# Reading a Binder Interface on a Sensor Histidine Kinase

Our target is a sensor histidine kinase from *Bradyrhizobium*, and the sequence here may be just one domain of it.

Target sequence: MLRSRVDWKCWPTVAHASLSFIRIDGVILEVLGMFRDELEKSSISVRAYIDEGLPELRGDRLQLQQVVFNLLRNGIDAMKDVHGRPRRLEISCRADDVEMLTTFRHCGGGSGTNTNDMNRLFDPLFTARDSGMSLGVLISRRIIEAHRGRISAERNEDCDLTIRLALPL

Starting minibinder, our first reference: MFTEEEQLALIDNILEQLKYEVKYKLKKIGFKITDELLQKFKDFSDNILSLFADDLDHDVTGTFDIKDEDGNVVLTITITIEPPQ

Predicted complex (target, then binder):
């Protein structure tokens, strides 16, 4: 069997040392594959609306994969405590002339009582209370900003959490 | 700039992602994931985290080999963590 390597060379703040052309849809699908068993065991339905023919991004594939991984894991973990309603993960990905827009929407935050201050989700002080998961979101913001992109989160009327990634083309 | 606590949590997050990626790659080649393998990976991950915690200013490198029943290496993982310059 062939050997394979994982090389975690850099912190996010030096992310662009390994620039390549990236199929973001391939990254999303690979990470979904990593969570297949957990999604099934947690009874989470996944709906993906990924446009065909998306342009390639220039960036660090491993770092962008890390962002997708962290966001999906956070959503899955948040949904583990959801009872009395369906657990759903929706992913969309589309592009226009200037940027790739990827959205992750899930029924998060348990009973929905902790969704009233979404701007603080990316605050380092707020996220330090929740060690691994909170720092994963902070790392994701730093990676996206190093790619000259933008990350935001908002609560929807149904108390779902939507996270949006905008990456320039 | 990350504090020591934030740097350790970052490394722990990277090691957790690595665990999922290793499991995924092994399943794709039909390799059965055992509790023994998961424990060996946890021990590897704990060692990497400990080495980094001892010296935050130096690179940490570790290698983990996954072997089949006959002792043949089917997957090798090398992780290198470089502190920011």
């Amino acid at each position: 069997m062939l050997r394979s390597r994982v090389d975690w060379k850099c912190w996010p703040t030096v992310a662009h040392a390994s620039l390549s052309f990236i199929r973001i849809d391939g990254v999303i699908l690979e990470v979904l594959g990593m969570f297949r068993d957990e999604l099934e065991k947690s009874s989470i339905s996944v709906r993906a609306y990924i446009d065909e023919g998306l342009p390639e991004l220039r960036g660090d594939r491993l770092q962008l994969q890390q962002v997708v991984f962290n966001l999906l894991r956070n959503g899955i973990d948040a949904m583990k405590d959801v009872h009395g309603r369906p657990r759903r993960l929706e992913i969309s990905c589309r592009a226009d002339d200037v940027e790739m827009l990827t959205t992750f929407r899930h029924c998060g935050g348990g009973s929905g009582t902790n969704t009233n201050d979404m701007n603080r989700l990316f605050d380092p002080l707020f996220t330090a209370r929740d060690s691994g998961m909170s720092l994963g979101v902070l790392i994701s913001r730093r990676i996206i900003e190093a790619h000259r992109g933008r990350i935001s989160a908002e609560r929807n009327e149904d108390c779902d959490l939507t996270i949006r990634l905008a990456l320039p083309l | 700039m990350f504090t020591e606590e934030e740097q350790l949590a970052l490394i722990d997050n990277i090691l957790e992602q690595l665990k999922y990626e290793v499991k995924y790659k092994l399943k794709k080649i039909g390799f059965k994931i055992t509790d023994e393998l998961l424990q060996k990976f946890k021990d590897f991950s704990d060692n990497i985290l400990s080495l980094f915690a001892d010296d935050l200013d130096h690179d940490v490198t570790g290698t983990f080999d996954i072997k089949d029943e006959d002792g043949n290496v089917v997957l090798t993982i090398t992780i290198t963590i470089e502190p920011p310059q």

Every structure and every outcome you will hear about is computed by a model; none has been measured at the bench.

## Helix 1 and the ends of the chain

Our first mutant carries isoleucine in place of Gln7 and glutamate in place of Asn13, both on the binder's helix 1. In the reference, Gln7 packs against the target's Trp11, and Asn13 hydrogen-bonds to the target's Asn70. The result is a large predicted loss, and the reference stays. The model no longer settles on a way of docking this mutant, so there are no new contacts to read. One plausible factor is that glutamate brings a charge where a neutral amide had a partner, but the pair can't be separated.

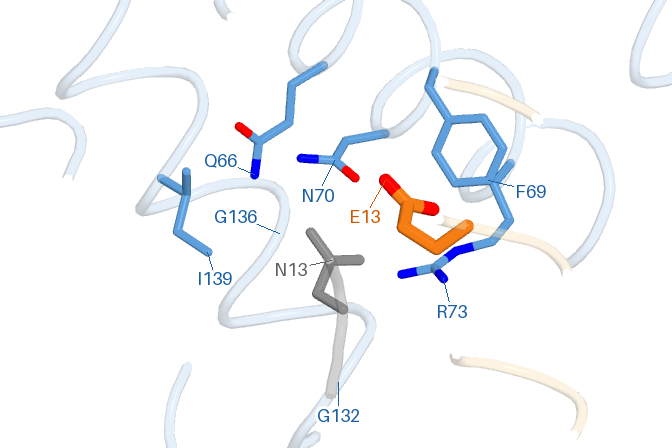
Glutamate (orange) in place of the binder's Asn13 (gray), laid onto the earlier design's pose, with target residues including Asn70, Arg73 and Ile139 in blue. Each close-up shows one of several predicted models, with close polar atoms joined by dashes; the discussion ignores those that don't recur across predictions.

The next mutant has glutamate in place of Ile29, which has no lasting contact with the target, and glutamine in place of Pro84, a loop residue near the binder's end that rests on the target's Trp11. The pair is predicted to be harmless, no better and no worse, so the reference is kept. Glu29 still faces no partner, and Gln84 only grazes the target's Lys9. Two neighbors also let go: Leu10 leaves Trp11, and Leu75 leaves the target's Ser4. Perhaps Pro84's contact is simply worth little.

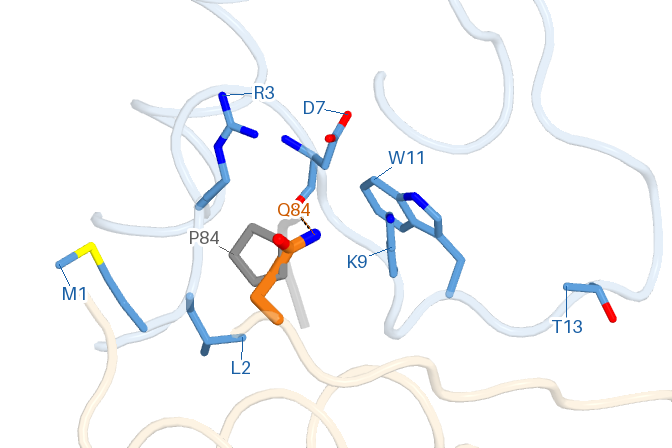
Glutamine in place of the binder's Pro84, with target residues including Lys9, Trp11 and Thr13.

Now glutamate replaces Phe2, in the loop before helix 1, and tyrosine replaces Asn13. Phe2 lies on the target's Leu138 and Arg142; Asn13 still holds Asn70. The calculation disfavors this mutant, and the reference remains. Again no docked arrangement can be trusted. Tyrosine is much bulkier than asparagine and lacks its amide, which may matter here, though losing Phe2's greasy ring could matter as much.

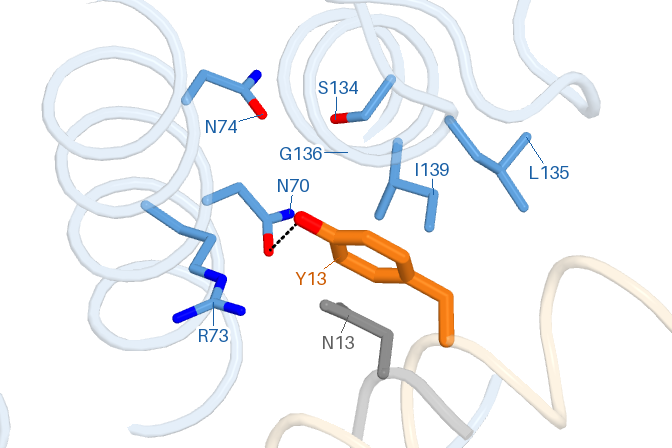
Tyrosine in place of the binder's Asn13, with target residues including Asn70, Arg73 and Ile139.

## The middle of helix 1

Two replacements sit one turn apart: methionine for Ile14, which packs on the target's Trp8, and phenylalanine for Gln17, which touches the target's Trp8, Gln66 and Phe69. Predicted binding is stronger, and this mutant becomes the new reference. Met14 reaches Cys10 as well as Trp8. Phe17 covers Trp8, Met34, Leu62, Gln65 and Phe69. On the binder's strand 2, Thr76 and Thr78 gain backbone hydrogen bonds to the target's Val6 and Trp8, while Leu18 loses Val6. A likely reason is that a greasy side chain suits this largely greasy patch better than glutamine's polar one.

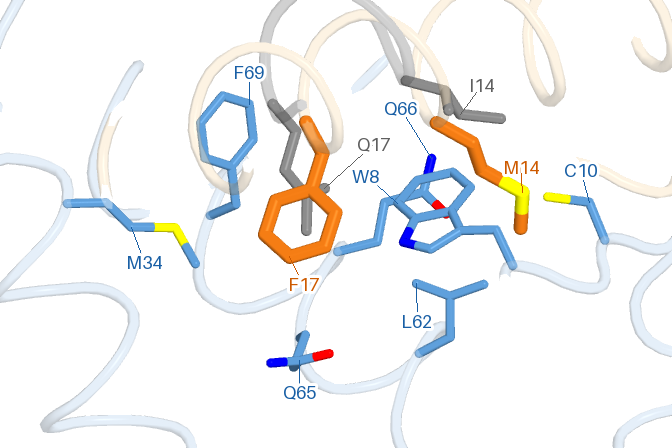
Phenylalanine in place of the binder's Gln17 and methionine in place of Ile14, with target residues including Trp8, Met34, Leu62 and Phe69.

## Back to the chain ends

In the new reference, Gln7 and Pro84 both pack on the target's Pro12. The mutant puts leucine at 7 and lysine at 84. The calculation sees no real difference, and the reference stands. Leu7 keeps Pro12, while Lys84 shifts to the target's Thr13. Contacts this similar fit an unchanged prediction.

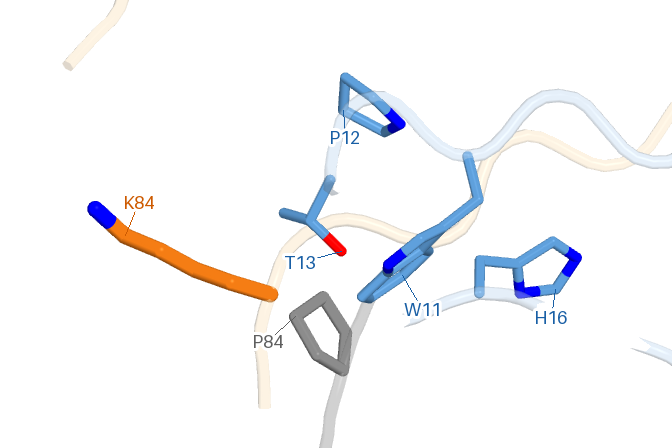
Lysine in place of the binder's Pro84, with target residues including Trp11, Pro12 and Thr13.

Next, isoleucine replaces Met1, which only brushes the target's Arg142, and leucine replaces Lys25, which lies against the target's Val6. Predicted binding is level with the reference, which we keep. Ile1 now makes a backbone hydrogen bond to Arg142, and Leu25 keeps only a trace of Val6. Elsewhere Leu10 gains a backbone hydrogen bond to the target's Gln66, Ile11 reaches Pro12, and Glu21 reaches Trp8. Why these extras bring no predicted gain, the contacts don't say.

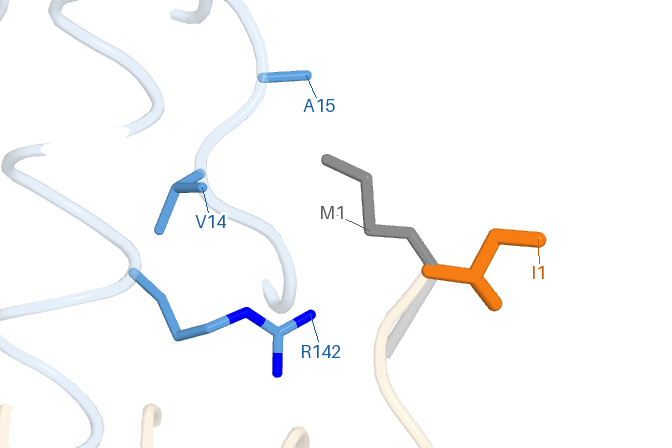
Isoleucine in place of the binder's Met1, with the target's Val14, Ala15 and Arg142.

Here is a mutant that looks mild on paper: tyrosine in place of Phe2, which now packs on Thr13 and Arg142, and alanine in place of Leu15, which barely meets Trp8. It is computed to be strongly unfavorable, and the reference holds. The docked pose is lost, and nothing in the old contacts explains so large a drop. Tyrosine does add a polar hydroxyl, and alanine does trim a greasy side chain, but neither can be blamed alone.

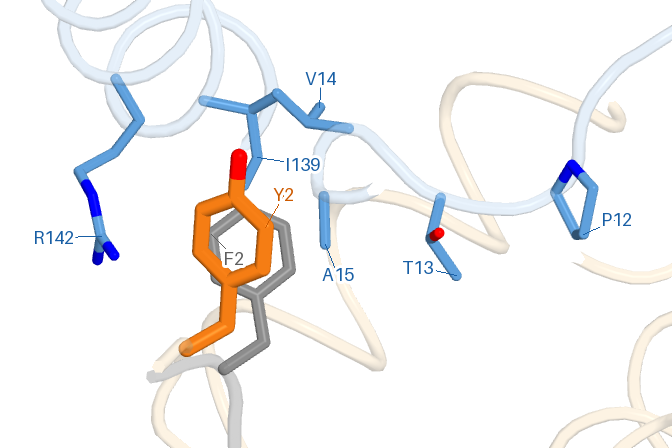
Tyrosine in place of the binder's Phe2, with target residues including Thr13, Val14 and Arg142.

Leucine now replaces the same Phe2, and a second leucine replaces Glu16, which packs on the target's Arg73. The change is predicted to be harmless, without being an advance, so the reference carries on. Leu2 keeps both Thr13 and Arg142; Leu16 keeps Arg73 and adds Phe69. At position 2, a greasy side chain without an aromatic ring seems to be enough.

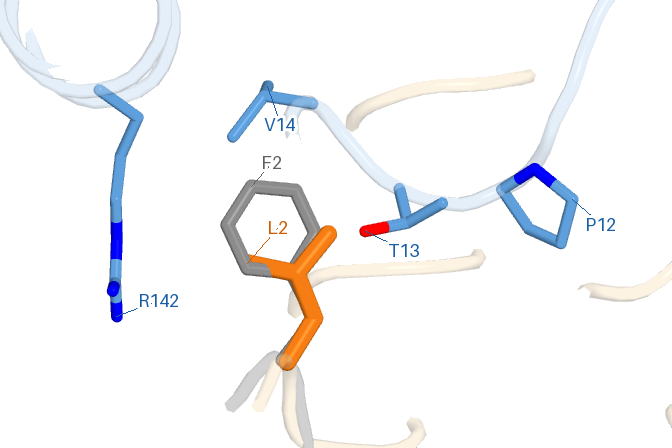
Leucine in place of the binder's Phe2, with the target's Pro12, Thr13, Val14 and Arg142.

We return to Asn13, which in this reference hydrogen-bonds to both Gln66 and Asn70. Glutamine takes its place, and tyrosine replaces Gln85, the last residue, which has no lasting contact. Predicted binding is weaker, and the reference is unchanged. Gln13 keeps the hydrogen bond to Gln66 but merely packs on Asn70, and Tyr85 just reaches the target's His16. Met14 gains Leu62, and the backbone of Pro84 gains a hydrogen bond to His16, yet these don't rescue the prediction. The same amide on a longer side chain may fit less well.

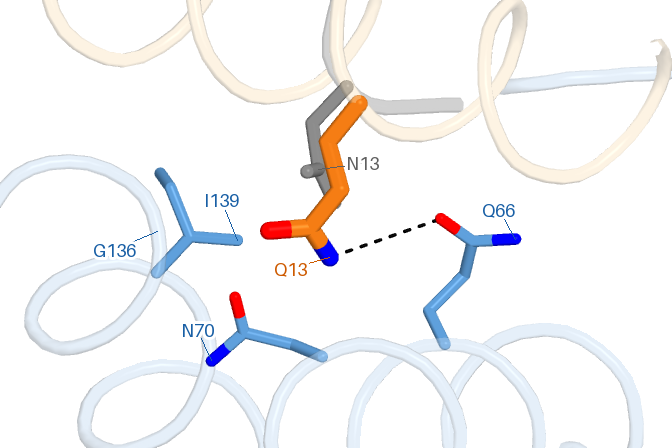
Glutamine in place of the binder's Asn13, with the target's Gln66, Asn70, Gly136 and Ile139.

## The far half of helix 1 and its neighboring strand

Further along helix 1, arginine replaces Tyr20, whose ring packs on the target's Met34, Phe35 and Phe69, and another arginine replaces Lys25, which packs on Val6. This is a large predicted loss, so the reference stays. No reliable pose survives. Since Lys25 was already positively charged, the likelier problem is a charged chain where Tyr20's ring met greasy residues, though the two were changed together.

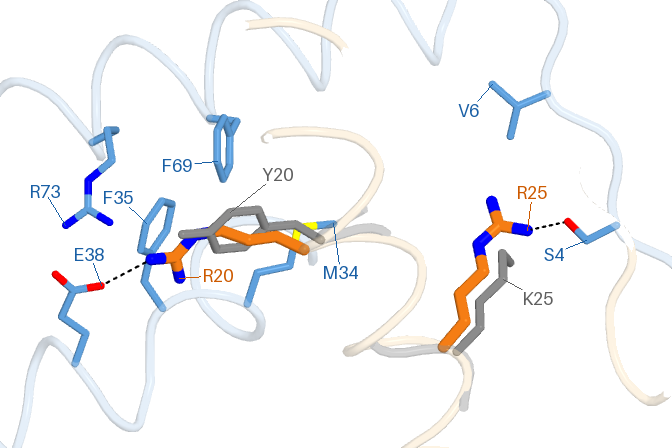
Arginine in place of the binder's Tyr20 and Lys25, with target residues including Val6, Met34, Phe35 and Phe69.

Next come isoleucine for Leu10, which packs on Pro12, Thr13 and the target's Ile139, and glutamate for Pro84, which packs on Pro12. The calculation calls it even, and the reference is retained. Ile10 keeps Pro12 and Ile139 but drops Thr13; Glu84 hardly meets Pro12. Glu21 gains Trp8, and Glu82 gains Lys9. Isoleucine is about as greasy as leucine, which may be why little changes.

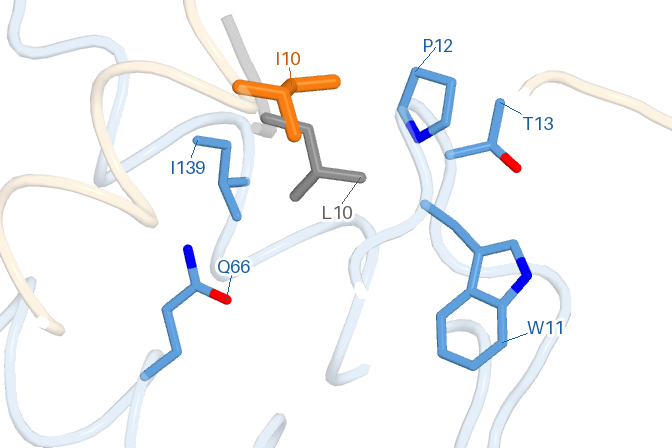
Isoleucine in place of the binder's Leu10, with target residues including Pro12, Thr13 and Ile139.

Proline now replaces Leu18, which packs on Trp8 from within helix 1, and lysine replaces Glu82, whose backbone on strand 2 pairs with that of the target's Cys10. The mutant is predicted to be severely harmful; the reference survives. Its pose can't be relied on. Proline tends to break helices, which is probably reason enough, although Lys82 may add to the trouble.

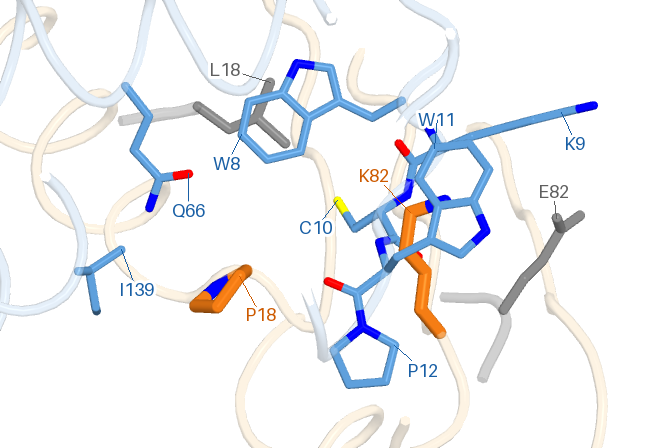
Lysine in place of the binder's Glu82 and proline in place of Leu18, laid onto the earlier design's pose, with target residues including Trp8, Lys9 and Cys10.

## Along the face of helix 1

Tyrosine goes in for Leu10, with its contacts to Pro12, Thr13 and Ile139, and glutamate for Leu15, which scarcely meets Trp8. Predicted binding holds steady, and so does the reference. Tyr10 packs on Trp11, Pro12 and Ile139, while Glu15 has no lasting contact. The larger ring seems to trade one neighbor for another.

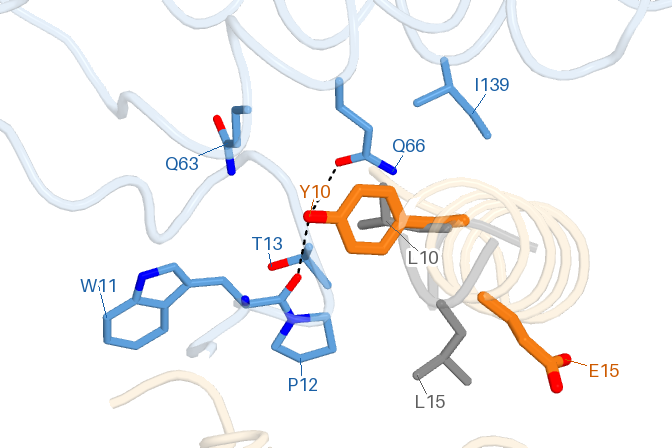
Tyrosine in place of the binder's Leu10 and glutamate in place of Leu15, with target residues including Trp11, Pro12 and Ile139.

Glu21 packs on Met34 but sits near the target's Glu30, a like charge. Tyrosine replaces it, and glutamate replaces Ala53, a helix 2 residue without lasting target contact. The pair is favored by the calculation and becomes the reference. Tyr21 packs on Val6, Trp8 and Met34; Glu53 still touches nothing lasting, and Ile11 gains Trp11. Removing a repulsive charge and adding an aromatic ring probably both help.

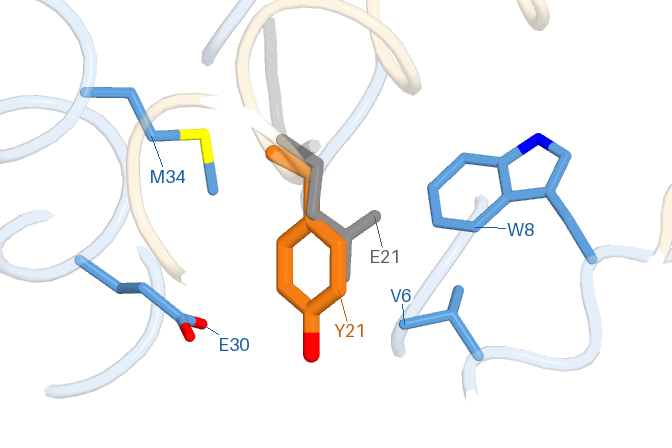
Tyrosine in place of the binder's Glu21, with the target's Val6, Trp8, Glu30 and Met34.

Glutamine now replaces Lys25, which packs on Val6, and isoleucine replaces Thr78, whose backbone pairs with Val6 and Trp8. The prediction does not move, and the reference stays. Gln25 loses its contact. Ile78 keeps both backbone pairings and packs on the target's Arg5. With the strand pairing intact, the side chain there may matter little.

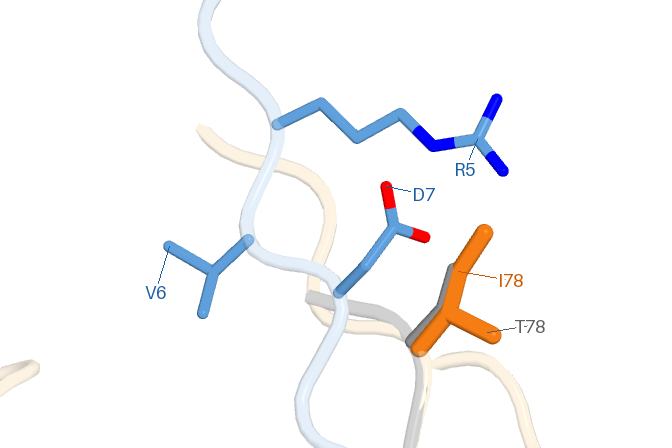
Isoleucine in place of the binder's Thr78, with the target's Arg5, Val6 and Asp7.

Lysine replaces Leu10, again set against Pro12, Thr13 and Ile139, and leucine replaces Phe17, which packs on Trp8, Met34, Gln65, Gln66 and Phe69. This brings a large predicted gain, and the mutant becomes the reference. Lys10's side chain hydrogen-bonds to the backbone of Trp11 and packs on Thr13, Ile139 and Ile143, while its own backbone bonds to Gln66. Leu17 keeps all five of Phe17's neighbors. Phe2 gains Val14, Gln7 gains Thr13 and Asn13 packs on Gln66, though Ile11 loses Cys10 and Trp11. Lysine's long chain can pack and still offer a polar end, a likely advantage, but Leu17 may share the credit.

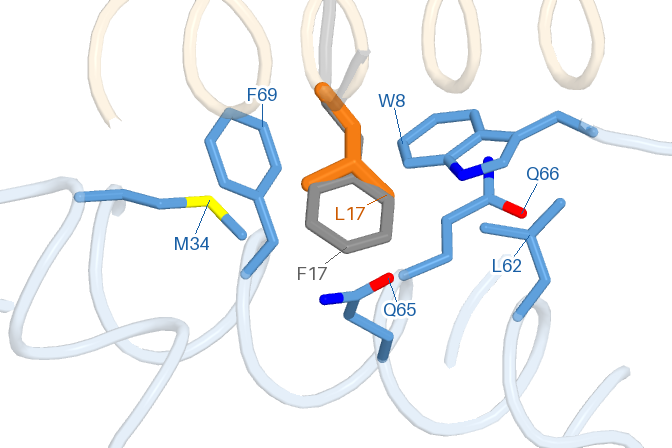
Leucine in place of the binder's Phe17, with target residues including Trp8, Met34, Gln65 and Phe69.

## What this target wants from a binder

That last reference is the best design overall, with a large predicted gain over the start. It carries Lys10, Met14, Leu17, Tyr21 and Glu53.

Final design: MFTEEEQLAKIDNMLELLKYYVKYKLKKIGFKITDELLQKFKDFSDNILSLFEDDLDHDVTGTFDIKDEDGNVVLTITITIEPPQ

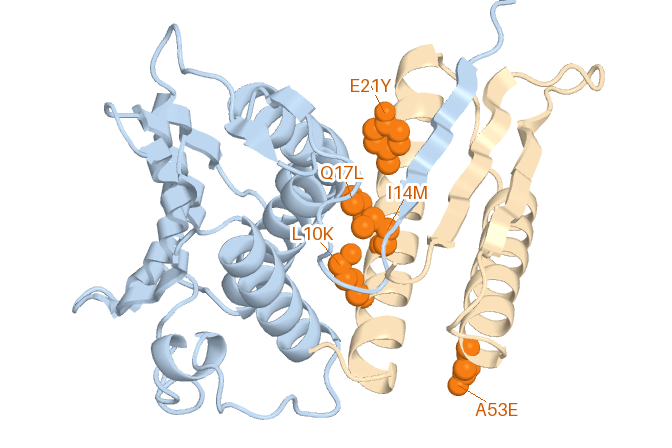
The whole final complex, target in pale blue and binder in pale orange, with the side chains that differ from the start as orange spheres.

The predictions favor a helix 1 that is greasy in its middle. Positions 14 and 17 suit methionine and leucine or phenylalanine against Trp8, Met34 and Phe69. Positions 20 and 21 suit tyrosine; arginine at 20 belongs to a failed pair, and an acid at 21 sits near Glu30.

Asn13 looks worth keeping: glutamate, tyrosine and glutamine there all came with predicted losses, though always beside a second change. Position 10 accepts isoleucine or tyrosine, but lysine appears in the strongest step. Position 2 accepts phenylalanine or leucine, while its tyrosine and glutamate versions fell in losing pairs.

Strand 2 contributes mainly through backbone pairing with the target's Ser4, Val6, Trp8 and Cys10, so that edge should stay free to pair. Keep proline out of the middle of helix 1. Position 84 tolerates every replacement tried, so effort is better spent elsewhere.